# Side-chain changes in a minibinder against a Mariniflexile DUF4174 protein

The surface covered by the binder, on a DUF4174 domain-containing protein from Mariniflexile, is built mainly from helices and loops and mixes charged groups with exposed hydrophobic side chains. The binder is a helical miniprotein of 76 residues. All complexes described here are predicted structures, and every effect on binding is computed from them rather than measured.

Target sequence: MCYLKTLLFFLFFFNINTIIAQDMDAHKWKNRVLLVLSDDDNNLIFKNQINEFKAHEKELKDRKLIVYQISKEGYAIGLNQVSNWQKTTKTYKIYKKDKKSSFEIILIGLDGGEKLRQSDFITSEALFRVIDVMPMRRSELKNK

Starting binder: MSKFDRLKKEISEKVKEGATADFTPEERKAGRIYKGHFKRLFEYLEENGMNENDEDAVDALESELKEFKKFFFPNA

Co-folded model of the target and the binder:
């Protein structure tokens, strides 16, 4: 009896993660993904981070980056689509790991793997250095 | 036939096998997800001019095929 309940719980948990992962799954081998998480949309680090990326939007696009703005109450895709927020508590809960910080940024590679996670502001220049040494990014640049 | 070409052929055959009618709804959904992964990977490689001479392209195909086989053919 205990093993059946554990198996059913595992299958249920796996299905929930698969549903949320399907949103990010659509980006696999198409886009690199930047998740910008904040506990509050008035968070100063969050606002500064979004403004930093807005100043480098062409360079983000060149690296196939798609940005998710994520709060405890929902998310929006892109840097300027605040009016199209999708209400959900699940996205924040799935991706936010540092419980002591009000801010987190995550880079997900083309293969769907986590490449960077930090709880501090990152300049676009520093982010680009992380991406530009990746094998697939180097191959993109070589074949341009 | 290059390793790149063999991997692409094997992927095509395994995706065709995964489309058979004996799968559960959950397995069919997973099959569509993995088919999407392969389609986007092939498009990405082609758009960026990557071929059998790009070790990273071969590694990506092999990695995606391994994940597919682990899910659908765990004992094979």
């Amino acid at each position: 009896m205990c093993y059946l309940k554990t198996l059913l719980f595992f299958l249920f948990f796996f299905n929930i993660n698969t549903i949320i992962a399907q949103d990010m799954d659509a980006h696999k081998w198409k886009n690199r993904v930047l998740l910008v998480l904040s506990d509050d949309d008035n968070n100063l680090i969050f606002k500064n981070q979004i403004n930093e990326f807005k100043a480098h939007e062409k360079e983000l696009k060149d690296r196939k980056l798609i940005v998710y703005q994520i709060s405890k109450e929902g998310y929006a895709i892109g840097l300027n689509q605040v009016s199209n927020w999708q209400k959900t508590t699940k996205t924040y809960k799935i991706y936010k790991k540092d419980k002591k910080s009000s801010f987190e940024i995550i880079l997900i590679g083309l293969d769907g793997g986590e490449k960077l996670r930090q709880s501090d502001f990152i300049t676009s220049e520093a982010l680009f250095r992380v991406i530009d040494v990746m094998p697939m990014r180097r191959s993109e640049l070589k074949n341009k | 036939m290059s390793k790149f070409d063999r991997l692409k052929k094997e992927i095509s055959e395994k995706v065709k096998e995964g489309a058979t009618a004996d799968f559960t709804p959950e397995e069919r959904k997973a099959g569509r997800i993995y088919k999407g992964h392969f389609k986007r990977l092939f498009e990405y490689l082609e758009e960026n001019g990557m071929n059998e001479n790009d070790e990273d392209a071969v590694d990506a195909l092999e990695s995606e095929l391994k994940e597919f086989k682990k899910f659908f053919f765990p004992n094979a």

In the starting model, binder helix 2 runs from the target's Asp25, Lys28 and Trp29 to its Met136 and Glu140, with helix 3 alongside. Each round alters the working design, the best binder found up to that point, and is compared with it.

## Helices 2 and 3 at the target's Asp25, Lys28 and Trp29

Round 1 makes two changes in binder helix 3, Ala57 to Val and Glu64 to Ile. Ala57 has no steady contact, whereas Glu64 forms a salt bridge with the target's Lys28 and both hydrogen-bonds to and rests against its Trp29. The model indicates that the pair greatly weakens the interface. Val57 reaches the target's Met136, but Ile64 holds nothing, and the binder shifts, its Met50 losing hold of Met136. Lost polar bonds at 64 and added bulk at 57 are both plausible causes that this round cannot separate.

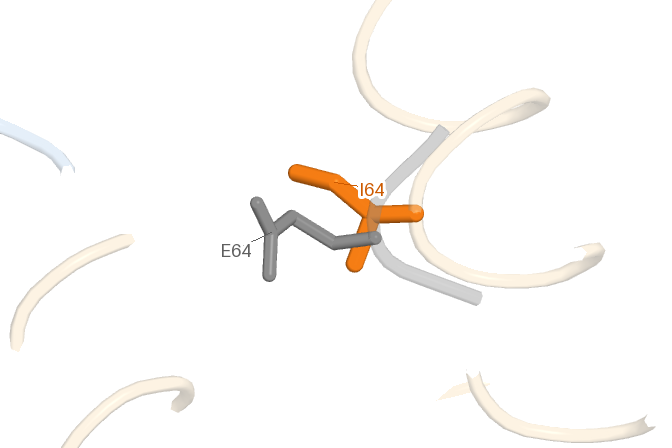
Glu64 to Ile, with the old binder laid onto the new pose and the old side chain gray, the new one orange; target residues, blue in close-ups, are too distant to appear here. Here and below, any dashes link polar atoms that lie close in one sampled model; the text goes by what most predictions agree on, which may be fewer bonds.

Round 2 changes His37 to Arg in helix 2. The histidine hydrogen-bonds to the target's Asp25 and lies against Asp25 and Lys28. The predicted result is improved binding. In a shifted pose, Arg37 forms a salt bridge with Asp25 and keeps the packing on Lys28. A full positive charge beside the aspartate probably outweighs repulsion from the nearby lysine. Arg37 enters the working design.

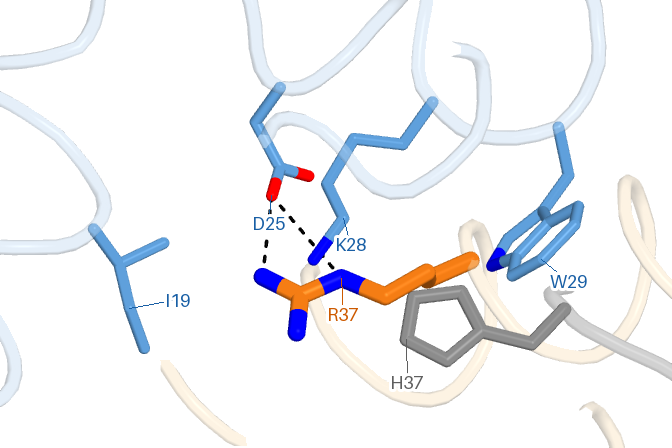
His37 to Arg, with the target's Ile19, Asp25, Lys28 and Trp29.

Round 3 changes Arg40 to Leu. This arginine pairs with the target's Asp25, hydrogen-bonds to the backbone of Asp25, Ala26 and Lys28, and packs against Ala26, Trp29 and Lys30. Modelled engagement of the target wanes sharply, and the change is dropped. Leucine only grazes this stretch. It has neither the charge nor the donor groups of arginine, which likely leaves the target's backbone carbonyls without a partner.

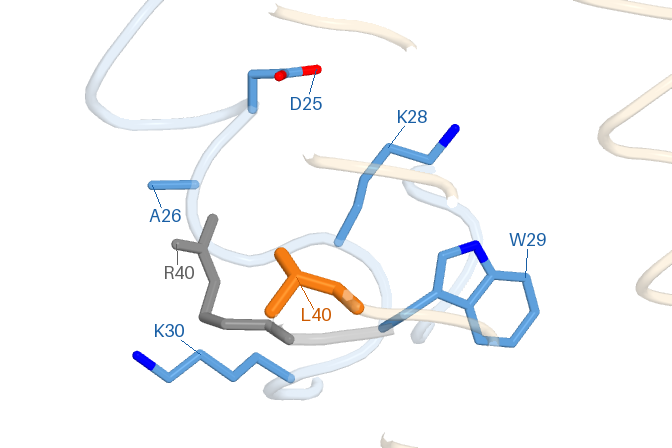
Arg40 to Leu, with the target's Asp25, Ala26, Lys28, Trp29 and Lys30.

Round 4 changes Gly18 to Ala in helix 1, where the glycine has no lasting contact with the target. With alanine introduced, predicted affinity rises. Ala18 makes no steady contact either, so the interface offers no explanation, although alanine's greater helix propensity may steady the binder's fold. The change is carried forward.

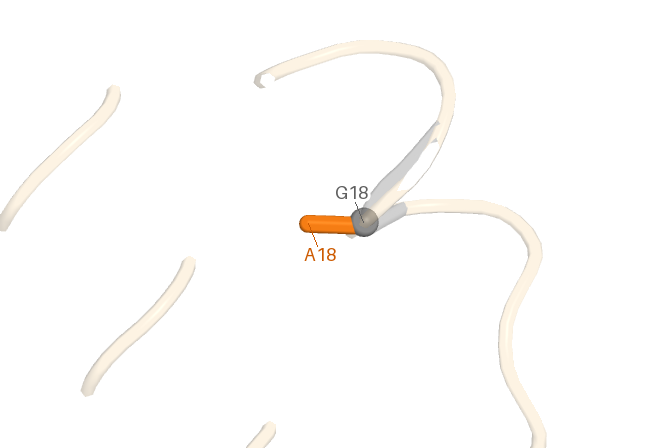
Gly18 to Ala, with the old binder laid onto the new pose and no target residue near enough to draw.

Round 5 combines Arg37 to His with Arg40 to His. Both arginines form salt bridges with the target's Asp25, and Arg40 also binds the neighbouring backbone. Judged against the working design, the pair confers diminished predicted binding. The pose moves, and the histidines hydrogen-bond to target backbone, His37 at Asp25 and His40 at Lys28, but neither keeps its salt bridge. A shorter, mostly neutral side chain seems a poor substitute here, though the loss cannot be divided between the two positions.

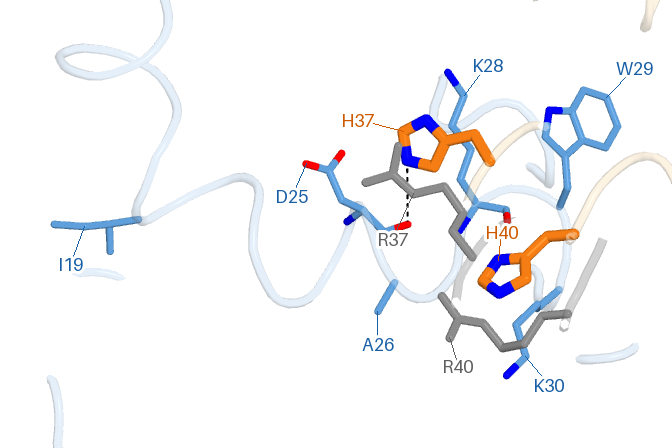
Arg37 to His and Arg40 to His, with the target's Asp25, Ala26, Lys28, Trp29 and Lys30.

## The three binder helices and the target's aromatic residues

Round 6 changes Ser12 to Asp, at a helix 1 position with no steady target contact. According to the model, the interface remains about as strong. Asp12 also stays clear of the target. The pose shifts and the binder's Glu64 regains its salt bridge to the target's Lys28, absent from the current working model, but no advantage follows and Ser12 stays.

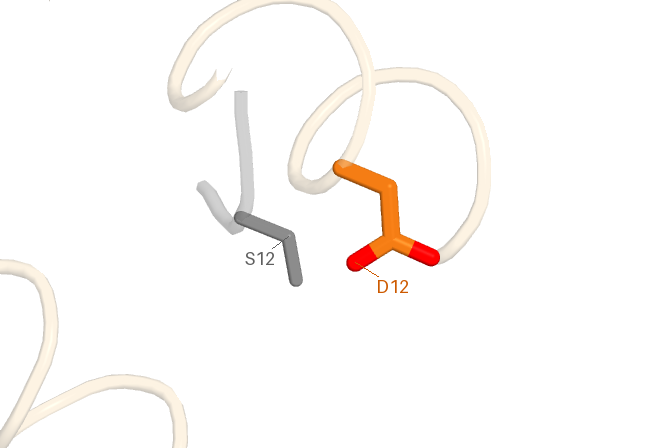
Ser12 to Asp, with no target residue close enough to be shown.

Round 7 pairs Phe42 to Asp with Phe71 to Glu. Phe42 has no regular target partner, while Phe71, in helix 3, leans on the target's Phe12. The calculation returns essentially unaltered binding. Neither acid holds the target, although the binder's Glu47 gains a salt bridge with the target's Lys64. The aromatic contact may be worth little, or its loss may be offset. Neither change is kept.

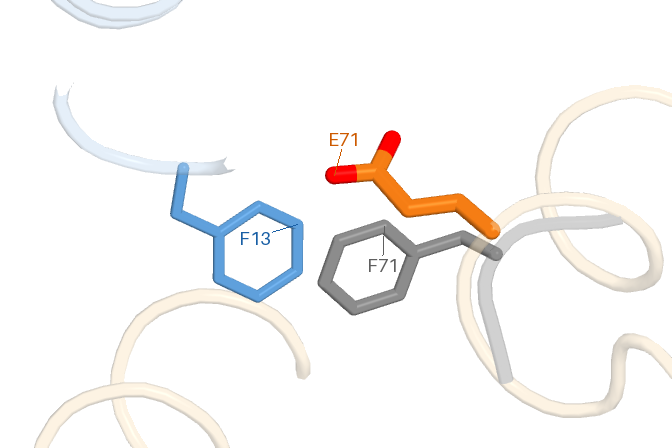
Phe71 to Glu near the target's Phe13, with the old binder laid onto the new pose.

Round 8 changes Glu46 to Lys, at a helix 2 position without a stable target contact. Predicted engagement persists much as before. Lys46 finds no partner either, which probably explains why reversing the charge matters so little. The bridge from binder Glu64 to target Lys28 appears again, and the working design stands.

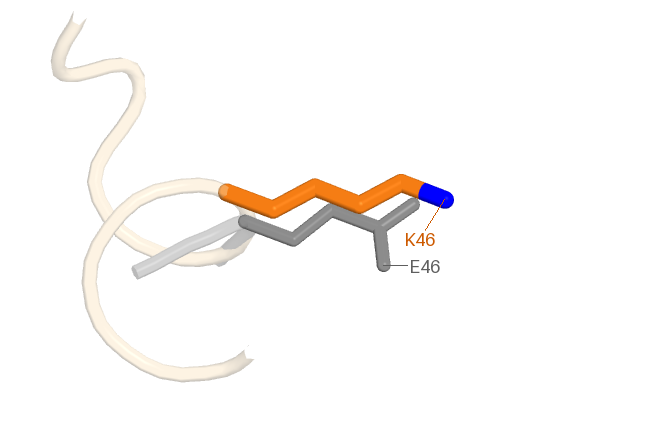
Glu46 to Lys, with no target residue within drawing distance.

Round 9 changes Leu41 to Phe, replacing a side chain that rests on the target's Trp29. Computed affinity holds steady. Phe41 also lies on Trp29, but in the shifted pose the binder's Arg40 loses its packing there, while its Glu26, Glu27 and Lys29 pick up contacts with the target's Phe9 or Phe13. The larger ring appears to trade contacts without net benefit, and Leu41 remains.

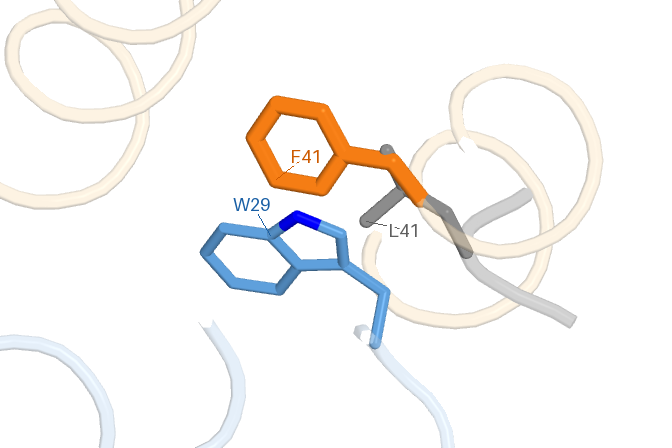
Leu41 to Phe, beside the target's Trp29.

Round 10 changes Phe71 to Gln, replacing the ring that touches the target's Phe12. Relative to the working design, this confers no appreciable change in predicted binding, and it is not adopted. Gln71 makes no steady contact. With no second change to mask the effect, the result suggests that the ring contributes little.

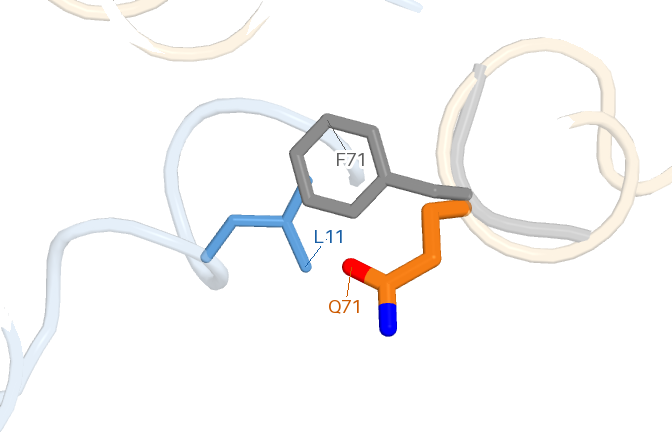
Phe71 to Gln near the target's Leu11, with the old binder laid onto the new pose.

Round 11 changes Phe71 to Ala, again at the contact with the target's Phe12. The modelled interface is left about as strong. The binder shifts, and Ala71 settles against the target's Phe13. Acidic, polar and small residues have all been tolerated here, so this edge of the site seems unselective. Phe71 is retained.

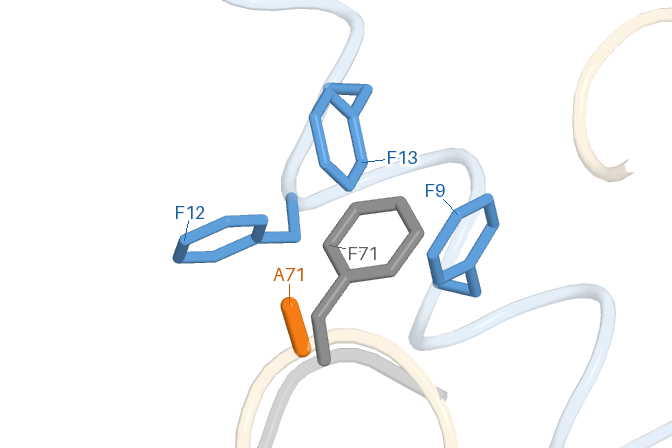
Phe71 to Ala, with the target's Phe9, Phe12 and Phe13 and the old binder laid onto the new pose.

## Contacts along the target's C-terminal helix and across the site

Round 12 combines Leu41 to Met with Asp54 to Arg. Leu41 lies on the target's Trp29, and Asp54, in the loop before binder helix 3, hydrogen-bonds to the target's Asn143. The prediction is impaired binding, and both changes are set aside. Met41 still touches Trp29, while Arg54 bonds to the target's Ser139 instead. The pose moves and the binder's Met50 leaves the target's Glu140. The longer, oppositely charged loop residue may disturb this end of the interface, but methionine could equally be responsible.

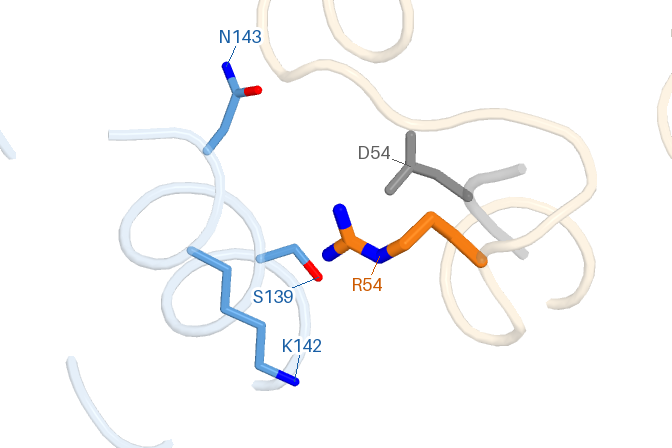
Asp54 to Arg, with the target's Ser139, Lys142 and Asn143.

Round 13 changes Phe72 to Val, at a helix 3 position that has no persistent target contact. Engagement in the model is about the same, and the change is not taken up. Val72 is likewise uninvolved, and although the pose shifts, the target seems indifferent to the smaller side chain.

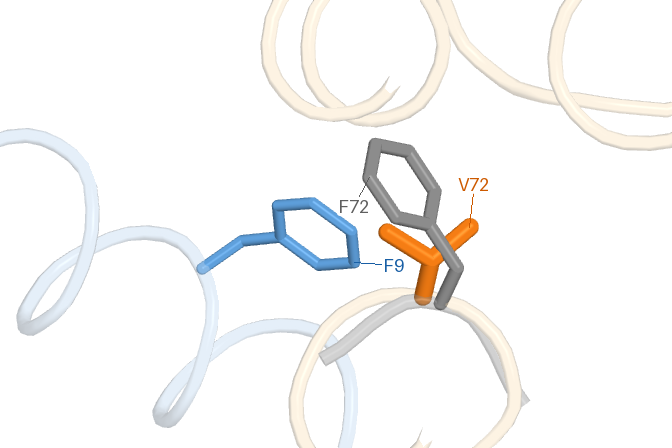
Phe72 to Val near the target's Phe9, with the old binder laid onto the new pose.

Round 14 joins Glu64 to Tyr with Phe72 to His. Glu64 hydrogen-bonds to the target's Trp29 and packs against it, while Phe72 has no steady partner. With both introduced, predicted affinity falls steeply. The binder moves, and neither new residue holds the target. The lost bond to Trp29 is the more obvious suspect, but a histidine at 72 could also unsettle the binder.

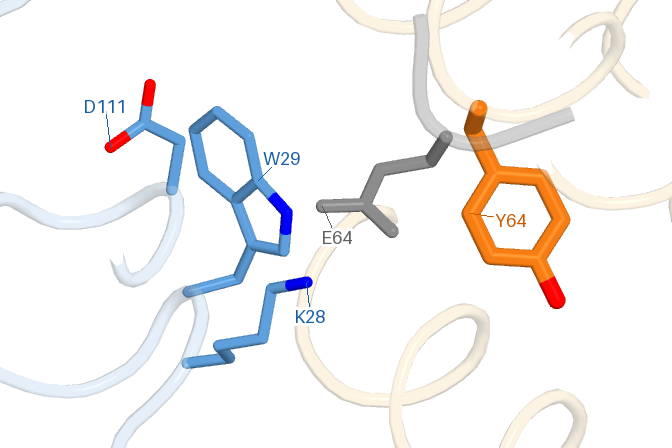
Glu64 to Tyr, with the target's Lys28, Trp29 and Asp111.

Round 15 makes the changes Ala21 to Lys and Lys29 to Ala. Ala21, in a binder loop, has no steady contact, and Lys29, in helix 2, only brushes the target's Ile20. Compared with the working design, the pair confers improved predicted binding. Neither new residue engages the target, but the pose shifts and the binder's Glu64 recovers its salt bridge with the target's Lys28. That bridge also appeared in rounds 6 and 8 without benefit, so the contacts do not fully explain the gain. Both changes join the working design, with neither credited alone.

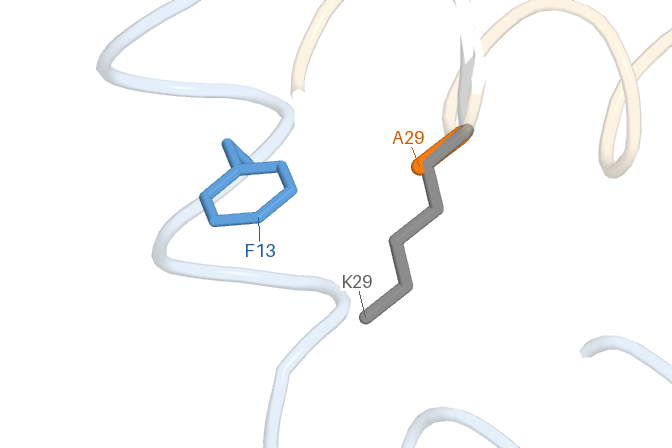
Lys29 to Ala near the target's Phe13, with the old binder laid onto the new pose.

Round 16 changes Asp56 to Glu. The aspartate sits against the target's Pro135 and hydrogen-bonds to its Ser139. The model finds the strength of the interface little changed. Glu56 keeps both contacts and adds packing on the target's Met136 and Ser139, but the binder's Asp54 loses its bond to the target's Asn143. These effects may cancel, and Asp56 stays.

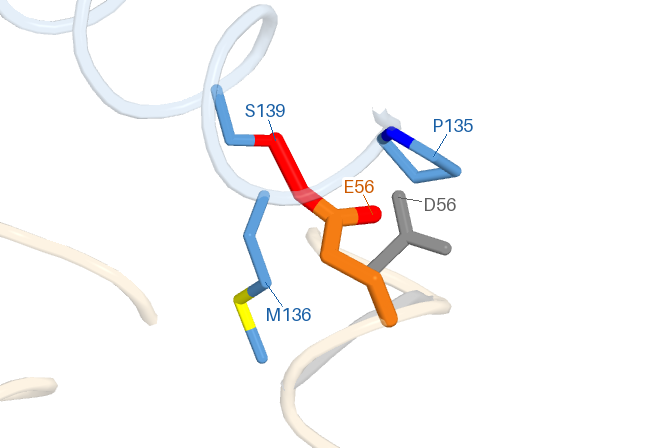
Asp56 to Glu, with the target's Pro135, Met136 and Ser139.

Round 17 changes Ala57 to Leu, where alanine makes only glancing contact with the target's Met136. The computed outcome is severely impaired binding. Leucine touches Met136 no better, and the binder shifts, separating its Met50 from Met136 and its Asp56 from the target's Ser139. Met50 also lost that contact when valine occupied position 57 in round 1, suggesting that extra bulk here displaces useful neighbours.

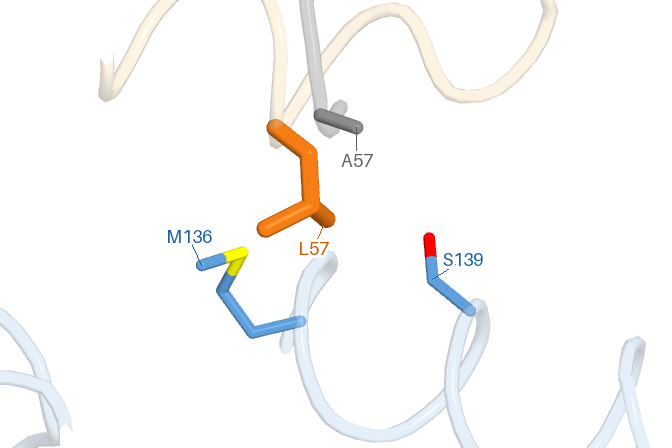
Ala57 to Leu, with the target's Met136 and Ser139.

Round 18 changes Leu45 to Val, shortening a helix 2 side chain that skims the target's Met136. Predicted engagement carries on at about the same level. Val45 has no steady contact, while the binder's Asp56 now packs against Met136. The original contact was probably too slight to matter, and the change is not kept.

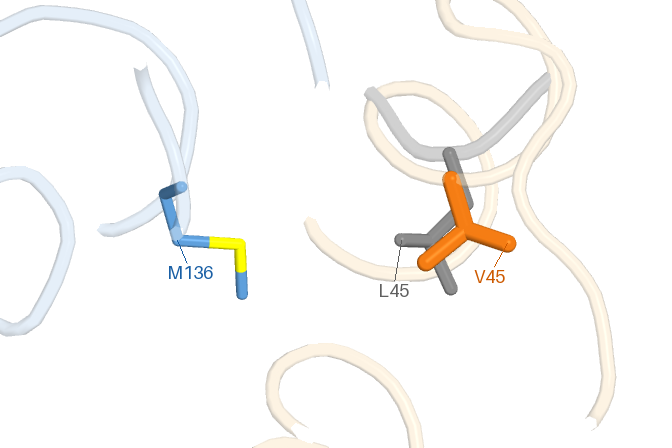
Leu45 to Val, beside the target's Met136.

Round 19 makes the change Glu64 to Tyr alone. Glu64 here has its salt bridge to the target's Lys28 as well as its hydrogen bond and packing with Trp29. Modelled affinity drops markedly. Tyr64 lies against Trp29 but makes neither polar bond, so ring packing apparently cannot replace the carboxylate. This agrees with rounds 1 and 14 and shows that a change at 64 is sufficient for a large predicted loss.

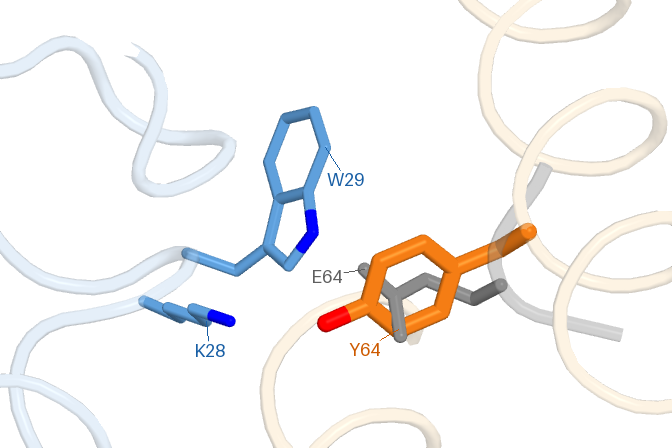
Glu64 to Tyr, with the target's Lys28 and Trp29.

## The interface as a whole

The best design is the one established in round 15, carrying Gly18 to Ala, Ala21 to Lys, Lys29 to Ala and His37 to Arg. Its interface is modelled with confidence, and it is predicted to bind far better than the starting binder.

Final binder: MSKFDRLKKEISEKVKEAATKDFTPEERAAGRIYKGRFKRLFEYLEENGMNENDEDAVDALESELKEFKKFFFPNA

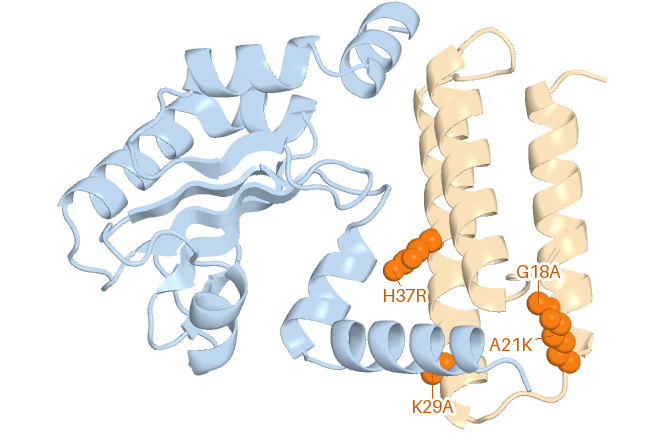
The final complex, with the target pale blue, the binder pale orange and the side chains that differ from the start as orange spheres.

The predictions favor a binder that surrounds the target's Asp25, Lys28 and Trp29 with complementary polar groups. Arginine at binder positions 37 and 40 pairs with Asp25, and Arg40 also donates hydrogen bonds to the target backbone. Glutamate at 64 serves both Lys28 and Trp29, with the binder's Glu67 adding a salt bridge to Lys28.

Hydrophobic packing completes the site. Binder Leu41, for which phenylalanine can substitute, joins Ala60 and Tyr44 on the target's Trp29. Tyr44 also bonds to the target's Glu140 and, with Met50, covers its Met136, although Tyr44, Met50 and Ala60 were never varied. Either acidic residue at binder position 56 suits the target's Ser139, and position 57 is best left as small as alanine.

The models argue against replacing the charged groups at 40 and 64 with hydrophobic or aromatic side chains, and against adding bulk at 57. They are largely indifferent to the changes tried at binder positions 12, 45, 46, 71 and 72, and they favor keeping Ala18 and the pair Lys21 and Ala29, whose benefit appears to be indirect.